# Designing a minibinder for universal stress protein F

This site on universal stress protein F, from Pseudomonadota, combines a β-strand, greasy helix surfaces and charged side chains. The chemical problem is to cover nonpolar surface without leaving buried polar groups unpaired. All structures and binding outcomes here are computed, and none comes from an assay.

Target sequence: MFSKIMVPVDLVHKDTLSKALDVAGDMAKRHGASIDVVSVGGELPGQLGHTPQEFGDRLQGFADELRDKYGVTVKADPLMAHDPAVETNSELMKAIEKTGADLVIMASHKPGFLEHIFSSHGGYIAQHAQCSVFVVR

Starting binder sequence: QLRFDIRVPPGAIVILDPRPDGLELDLVFLDAKDDVSIDDFEFDFDDPVEIEVLGEERRGNLRIFRVRVRWLDARRRR

Predicted structure:
């Protein structure tokens, strides 16, 4: 039985996440679990035109939308990194350990996920963490 | 709309394609030894289903089981 579901989100491309979020919402309701929406942002000023405070506020707003839509507890977890392109795997692993997430649900944004599974964040998490990993097409 | 639970063993991924009439699943072991089995995934469906194992594939270190689940409950047609 799952108790805490992590959903990594890319706020720039959040429209591609709807199927994955529906799965997360349904699983949270079924198990009485909470959802942590996690996004890794840059710490440098001006990156993508947003400050760290603005990044956190946007993620919190998204979490509130999901709470209202699915009727479950949703927490925003904005993670800050100097270089998100390099650090996302390690930041996600730290968040899993800190929160005790037992399920990670991710979207597949591109065809051919199997061909790139080992370089994917989901593949990394499945190899190194003790949690379950779903990838939703 | 999710009507199931799947327990995933360590070192495995479930790739989920939800359909109106069921699910299509790839059950993927990332570093398979010869001993891995589809039975290492545990399924718990809310309603009666038909489960069909479509096949299995080895791709390097991956072991992949393809599964189709169809809902037998008329309520899914709404």

Each design makes swaps in the template, the best binder so far, and is compared with it.

## 1. Q1K+I13W+D17Q

Problem: Binder Gln1 makes a backbone hydrogen bond to target Asp26, Ile13 packs against target Ile117, Ala126, Val133 and Val135, and Asp17 pairs with target Lys19. Would Q1K+I13W+D17Q be a predicted upgrade?

Solution: No, a large downgrade. Lys1 and Gln17 only graze the target, and Trp13 loses target Ile117 and Val135. The ring may fit poorly, but the swaps cannot be separated here.

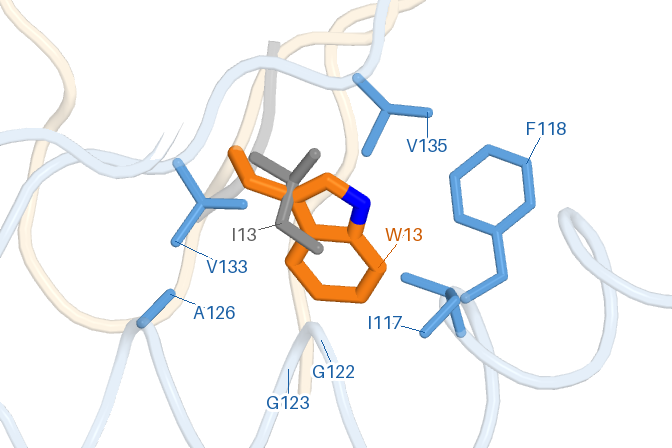
I13W near target Ile117, Ala126 and Val133, with the old side chain gray, the new orange and target residues blue. In every panel, a dashed line is a polar contact in that particular model; a bond that most other predictions lack is treated as absent in the text.

## 2. L16M

Problem: Binder Leu16 bonds to the target strand's backbone and packs against its Phe134 and Val136. Does L16M enhance predicted binding?

Solution: No, it reduces it. Met16 keeps the backbone bonds but trades target Val136 for Val23. Branched leucine may fit better than flexible methionine.

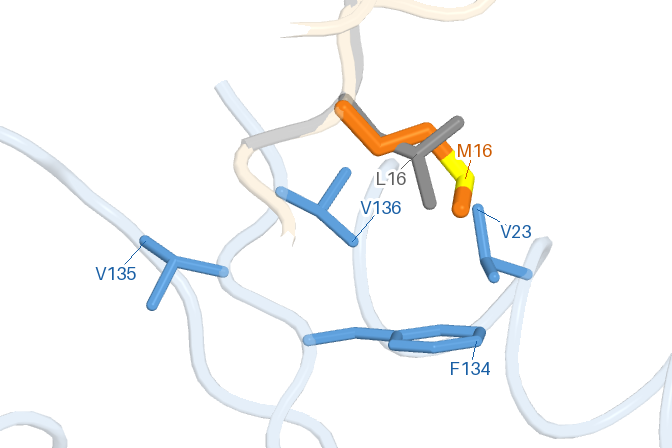
L16M near target Val23, Phe134 and Val136.

## 3. D17P

Problem: Binder Asp17 forms a salt bridge with target Lys19 and touches target Arg137. Which way does predicted affinity move with D17P?

Solution: It stays about level, and the template stands. The bridge disappears, as do those from binder Asp26 and Asp44. These charge pairs may be dispensable, or new packing elsewhere may compensate.

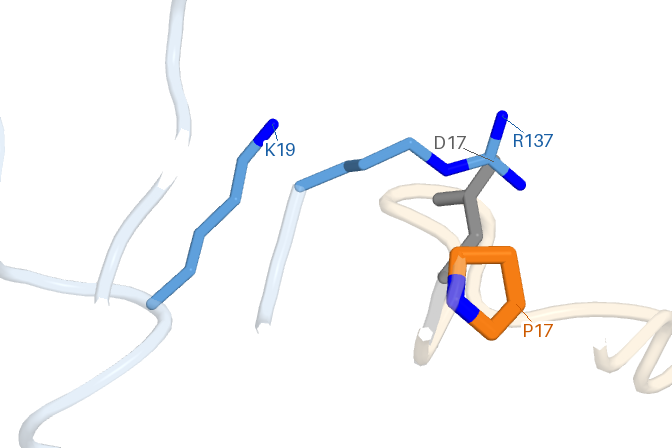
D17P near target Lys19 and Arg137.

## 4. V8N+V14I+D26Y

Problem: Binder Val8 touches target Ser132 and Phe134, Val14 pairs with the target strand, and binder Asp26 bridges to target Arg137. Would V8N+V14I+D26Y upgrade predicted binding?

Solution: No, it is a downgrade. Ile14 keeps the pairing. Asn8 hydrogen-bonds to target Ser132 but leaves Phe134, while Tyr26 trades the bridge for target Leu114. Either loss could contribute.

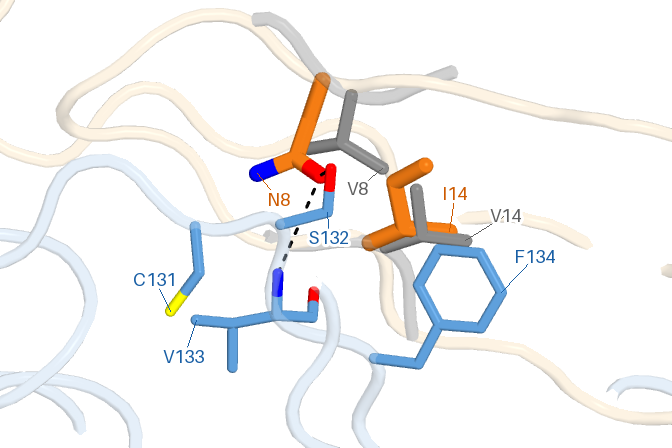
V8N and V14I near target Ser132, Val133 and Phe134.

## 5. V28I

Problem: Binder Val28 rests on target Leu114. Does V28I enhance modelled binding?

Solution: No, it weakens it. Ile28 holds no lasting contact, and binder Ile13 and Ile15 lose some packing. The extra carbon may disturb a snug hydrophobic cluster.

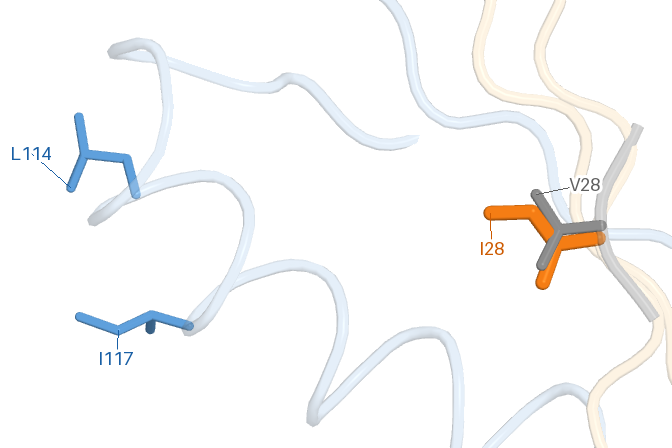
V28I near target Leu114 and Ile117.

## 6. D5A+R7L+D26G

Problem: Binder Asp5 touches target His31, Arg7 has no stable partner, and binder Asp26 pairs with target Arg137. Where does D5A+R7L+D26G move predicted affinity?

Solution: Sharply downward. The complex cannot be modelled reliably, so contacts offer no explanation. Glycine often destabilizes strands, which is one possible cause.

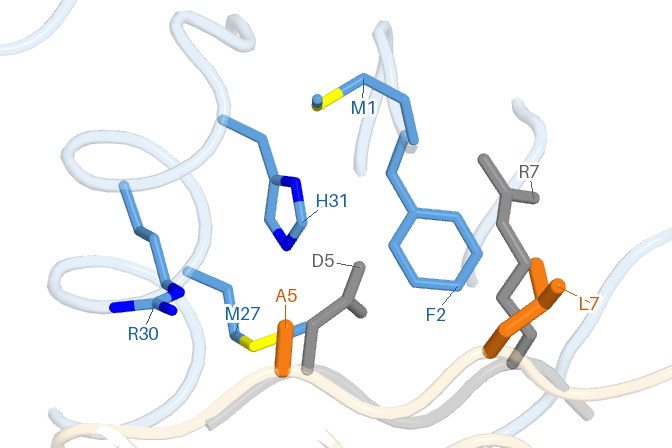
D5A and R7L near target Met1, Phe2 and His31.

## 7. D26W

Problem: Suppose binder Asp26, the partner of target Arg137, undergoes D26W alone. Is that a predicted upgrade?

Solution: No, a large downgrade. Trp26 only brushes target Leu114, and binder Val28 loses its hold there. Design 3 tolerates losing the same bridge, so bulk may matter more than charge.

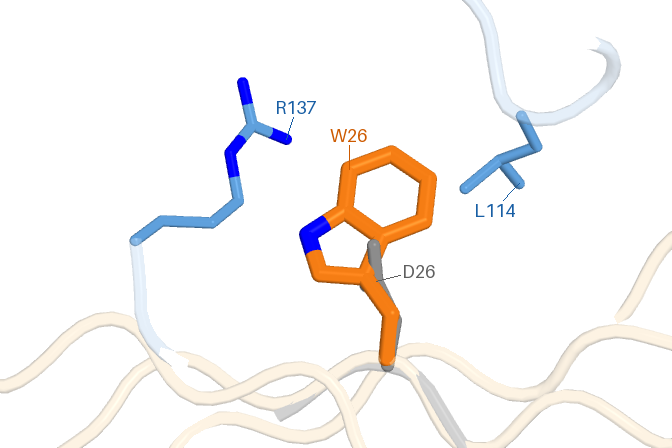
D26W near target Leu114 and Arg137.

## 8. G11S

Problem: Binder Gly11, in a loop, grazes target Ala126. Does G11S enhance predicted binding?

Solution: No, it is essentially unaltered, so the template stays. Ser11 is just as peripheral, suggesting room for a small side chain but little to gain.

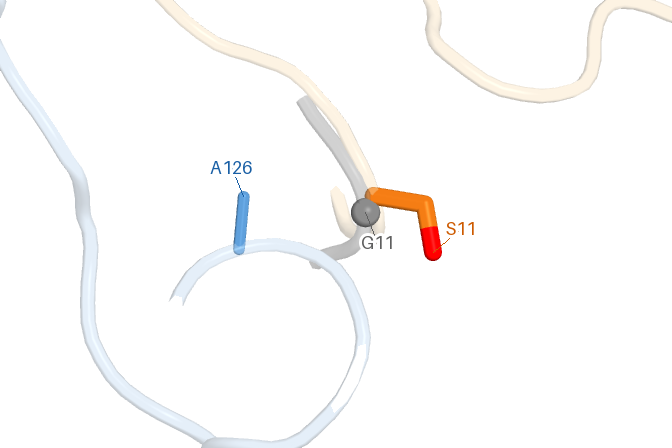
G11S near target Ala126.

## 9. L2Y+I6F+D17E

Problem: Binder Leu2 packs and hydrogen-bonds against target Asp26, Ile6 touches target Phe134, and Asp17 pairs with target Lys19. Which way does L2Y+I6F+D17E move computed affinity?

Solution: Downward. Tyr2 nearly loses contact, Phe6 stays on target Phe134, and Glu17 shifts its bridge to target Arg137. No single cause stands out.

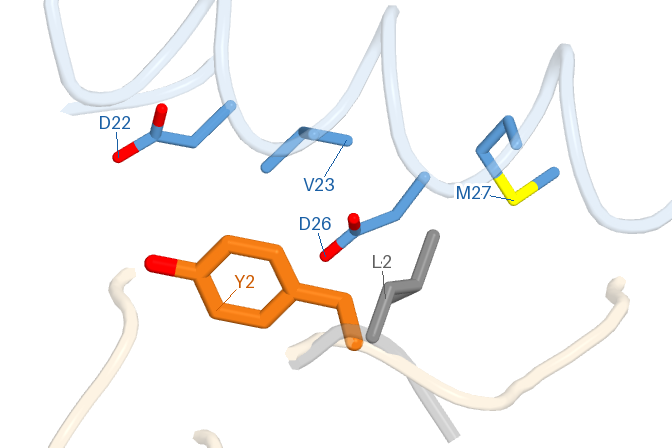
L2Y near target Val23, Asp26 and Met27.

## 10. L72V

Problem: Binder Leu72 lies in a loop with no lasting target contact. Would L72V be a predicted upgrade?

Solution: No, more of a wash, and it is not kept. Val72 also sits off the interface, which probably explains the indifference.

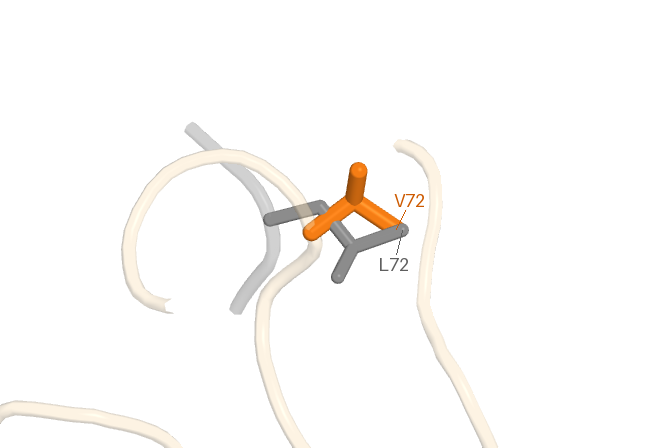
L72V, with no target residue close enough to draw.

## 11. L2Y

Problem: Binder Leu2 lies against target Asp26. Does L2Y alone enhance predicted binding?

Solution: No, it barely changes, and Leu2 stays. Tyr2 keeps the backbone hydrogen bond and adds target Val23. Design 9's decline therefore probably involves its other swaps.

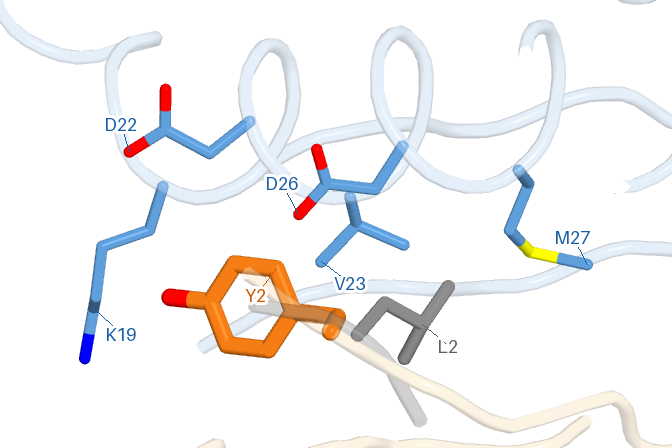
L2Y near target Lys19, Val23 and Asp26.

## 12. V8T

Problem: Binder Val8 packs against target Ser132 and Phe134. Where does V8T move predicted affinity?

Solution: Upward, and this becomes the template. Thr8 keeps that packing and adds hydrogen bonds to target Ser132 and the Val133 backbone. Binder Arg7 also engages target Met1 and Phe2. Threonine probably suits this strand edge by adding a hydroxyl within valine's shape, whereas asparagine in design 4 gives up that shape.

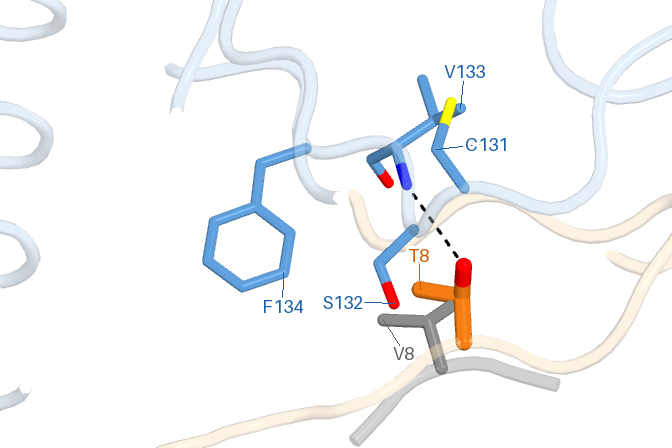
V8T near target Ser132, Val133 and Phe134.

## 13. D5E+F43M+L62R

Problem: Binder Asp5 now touches target Arg30, Phe43 has no stable partner, and Leu62 packs against target Ile117 and Phe118. Would D5E+F43M+L62R upgrade predicted binding?

Solution: Yes, and all three swaps enter the template. Glu5 hydrogen-bonds to the target's Met1 backbone and touches its His31. Arg62 retains target Phe118, and Met43 stays off the interface. Binder Phe4 gains target His31 and Phe134. Glutamate's longer reach may help, though no swap is isolated.

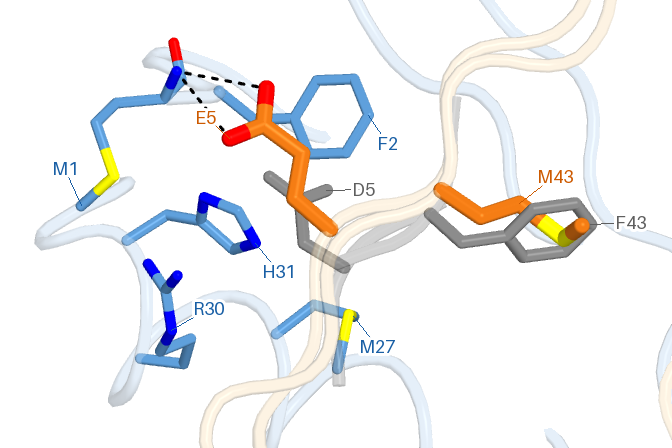
D5E and F43M, with target Met1, Arg30 and His31.

## 14. L2I+R59L+R62Y

Problem: Binder Leu2 hydrogen-bonds to target Asp26, Arg59 pairs with target Glu115, and Arg62 rests on target Phe118. Does L2I+R59L+R62Y enhance predicted binding?

Solution: No, it greatly reduces it. Ile2 and Tyr62 add packing, but the hydrogen bond and salt bridge vanish, and binder Phe4 loses contacts. Extra greasy contact apparently cannot compensate.

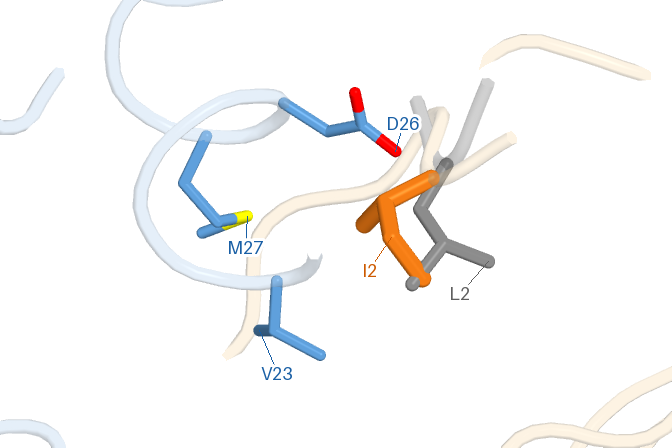
L2I near target Val23, Asp26 and Met27.

## 15. R7F+V14S+R62E

Problem: Binder Arg7 engages target Met1 and Phe2, Val14 pairs with the target strand, and Arg62 touches target Phe118. Which way does R7F+V14S+R62E move modelled affinity?

Solution: Far downward. Ser14 and Glu62 keep their partners, but Phe7 loses Arg7's, and binder Phe4 disengages. Those losses may contribute, as may serine's weaker preference for strands.

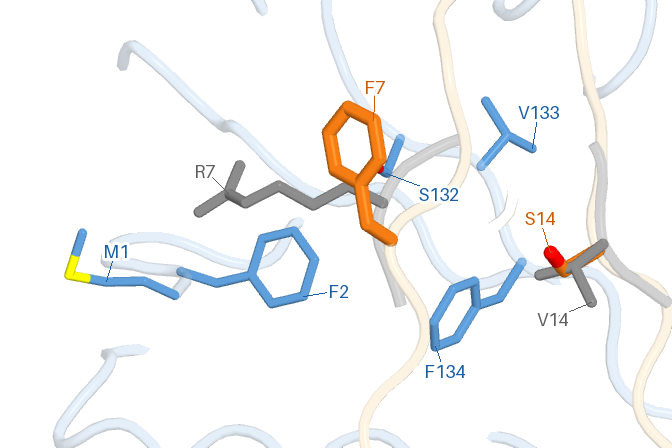
R7F and V14S near target Met1, Phe2 and Phe134.

## 16. F4L+I6N+D46E

Problem: Binder Phe4 contacts target Met27, His31 and Phe134, Ile6 also touches that Phe134, and Asp46 pairs with target Arg30. Would F4L+I6N+D46E be a predicted upgrade?

Solution: No, a steep downgrade. Leu4 retains only target Phe134, while Asn6 and Glu46 hardly reach their partners. Thinner hydrophobic cover is a plausible cause, alongside the lost bridge.

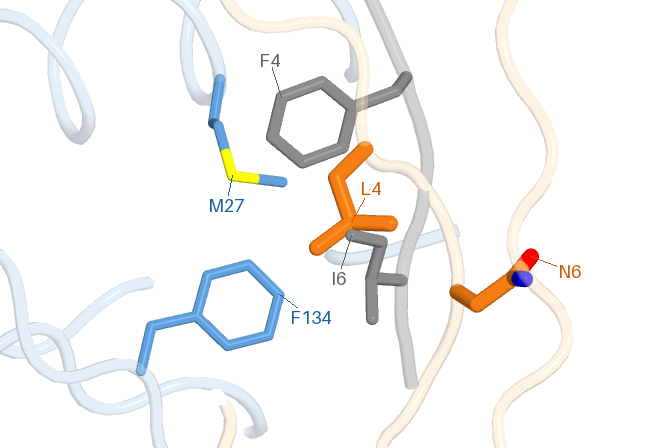
F4L and I6N near target Met27 and Phe134.

## 17. R3K+R7K+L16F

Problem: Binder Arg3 grazes target Arg30, Arg7 engages target Met1 and Phe2, and Leu16 packs against target Phe134. Does R3K+R7K+L16F enhance computed binding?

Solution: No, it reduces it sharply. Lys3 settles on target Arg30 and Phe16 adds target Val23 and Val136, but Lys7 loses Arg7's contacts. Lysine may not replace arginine's hydrogen bonding, or the ring may crowd the interface.

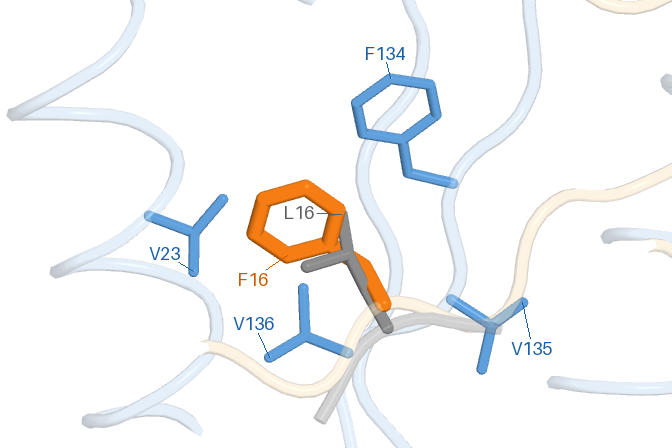
L16F near target Val23, Phe134 and Val136.

## 18. I13W

Problem: Binder Ile13 packs against target Ile117 and Val133. Where does I13W alone move predicted affinity?

Solution: Far downward. Trp13 leaves target Ile117 for Phe118 and Gly123, and binder Leu30 loses its contact with that Phe118. The ring seems too bulky here, consistent with design 1.

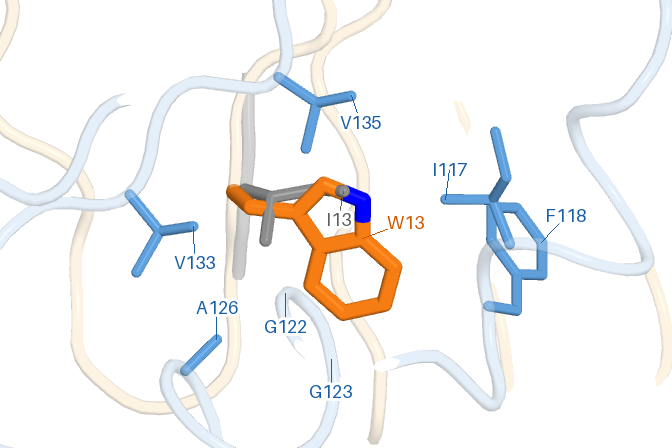
I13W near target Ile117, Phe118, Gly123 and Val133.

## What this target wants

The best binder is design 13, carrying D5E+V8T+F43M+L62R. Its predicted binding is far better than the starting binder's, and its interface is modelled with confidence.

Final binder sequence: QLRFEIRTPPGAIVILDPRPDGLELDLVFLDAKDDVSIDDFEMDFDDPVEIEVLGEERRGNRRIFRVRVRWLDARRRR

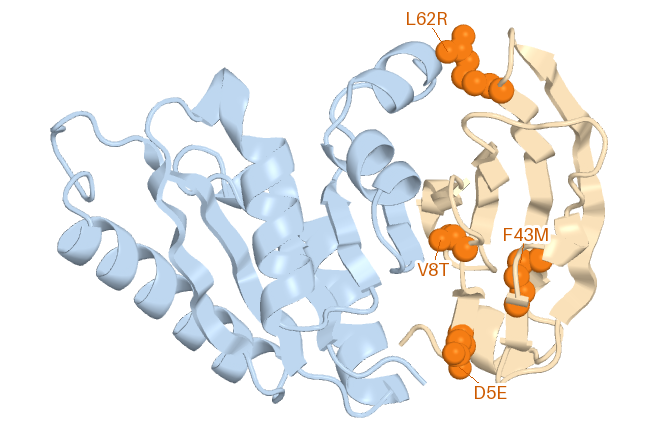
The final complex, with the target pale blue, the binder pale orange and changed side chains as orange spheres.

The predictions favor extending the target's sheet, with binder Val14 and Leu16 bonding to the backbone of target Val133, Val135 and Arg137. These binder residues, with Phe4 and Ile6, give hydrophobic cover to target Phe134. Branched, moderately sized side chains appear to suit binder positions 13, 16 and 28, while binder Leu30, Arg62 and Ile64 cover the target helix around Leu114 and Phe118.

At the rim, the predictions favor threonine's hydroxyl at binder position 8 and, less certainly, Glu5 and Arg7 bonding to the target's Met1 backbone. Binder Asp26, Asp46 and Arg59 pair with target Arg137, Arg30 and Glu115, respectively, though no design isolates the value of those charges.

The predictions disfavor tryptophan at binder positions 13 and 26, methionine at 16 and isoleucine at 28. The single swaps at binder positions 2, 11, 17 and 72 are tolerated but bring no predicted gain.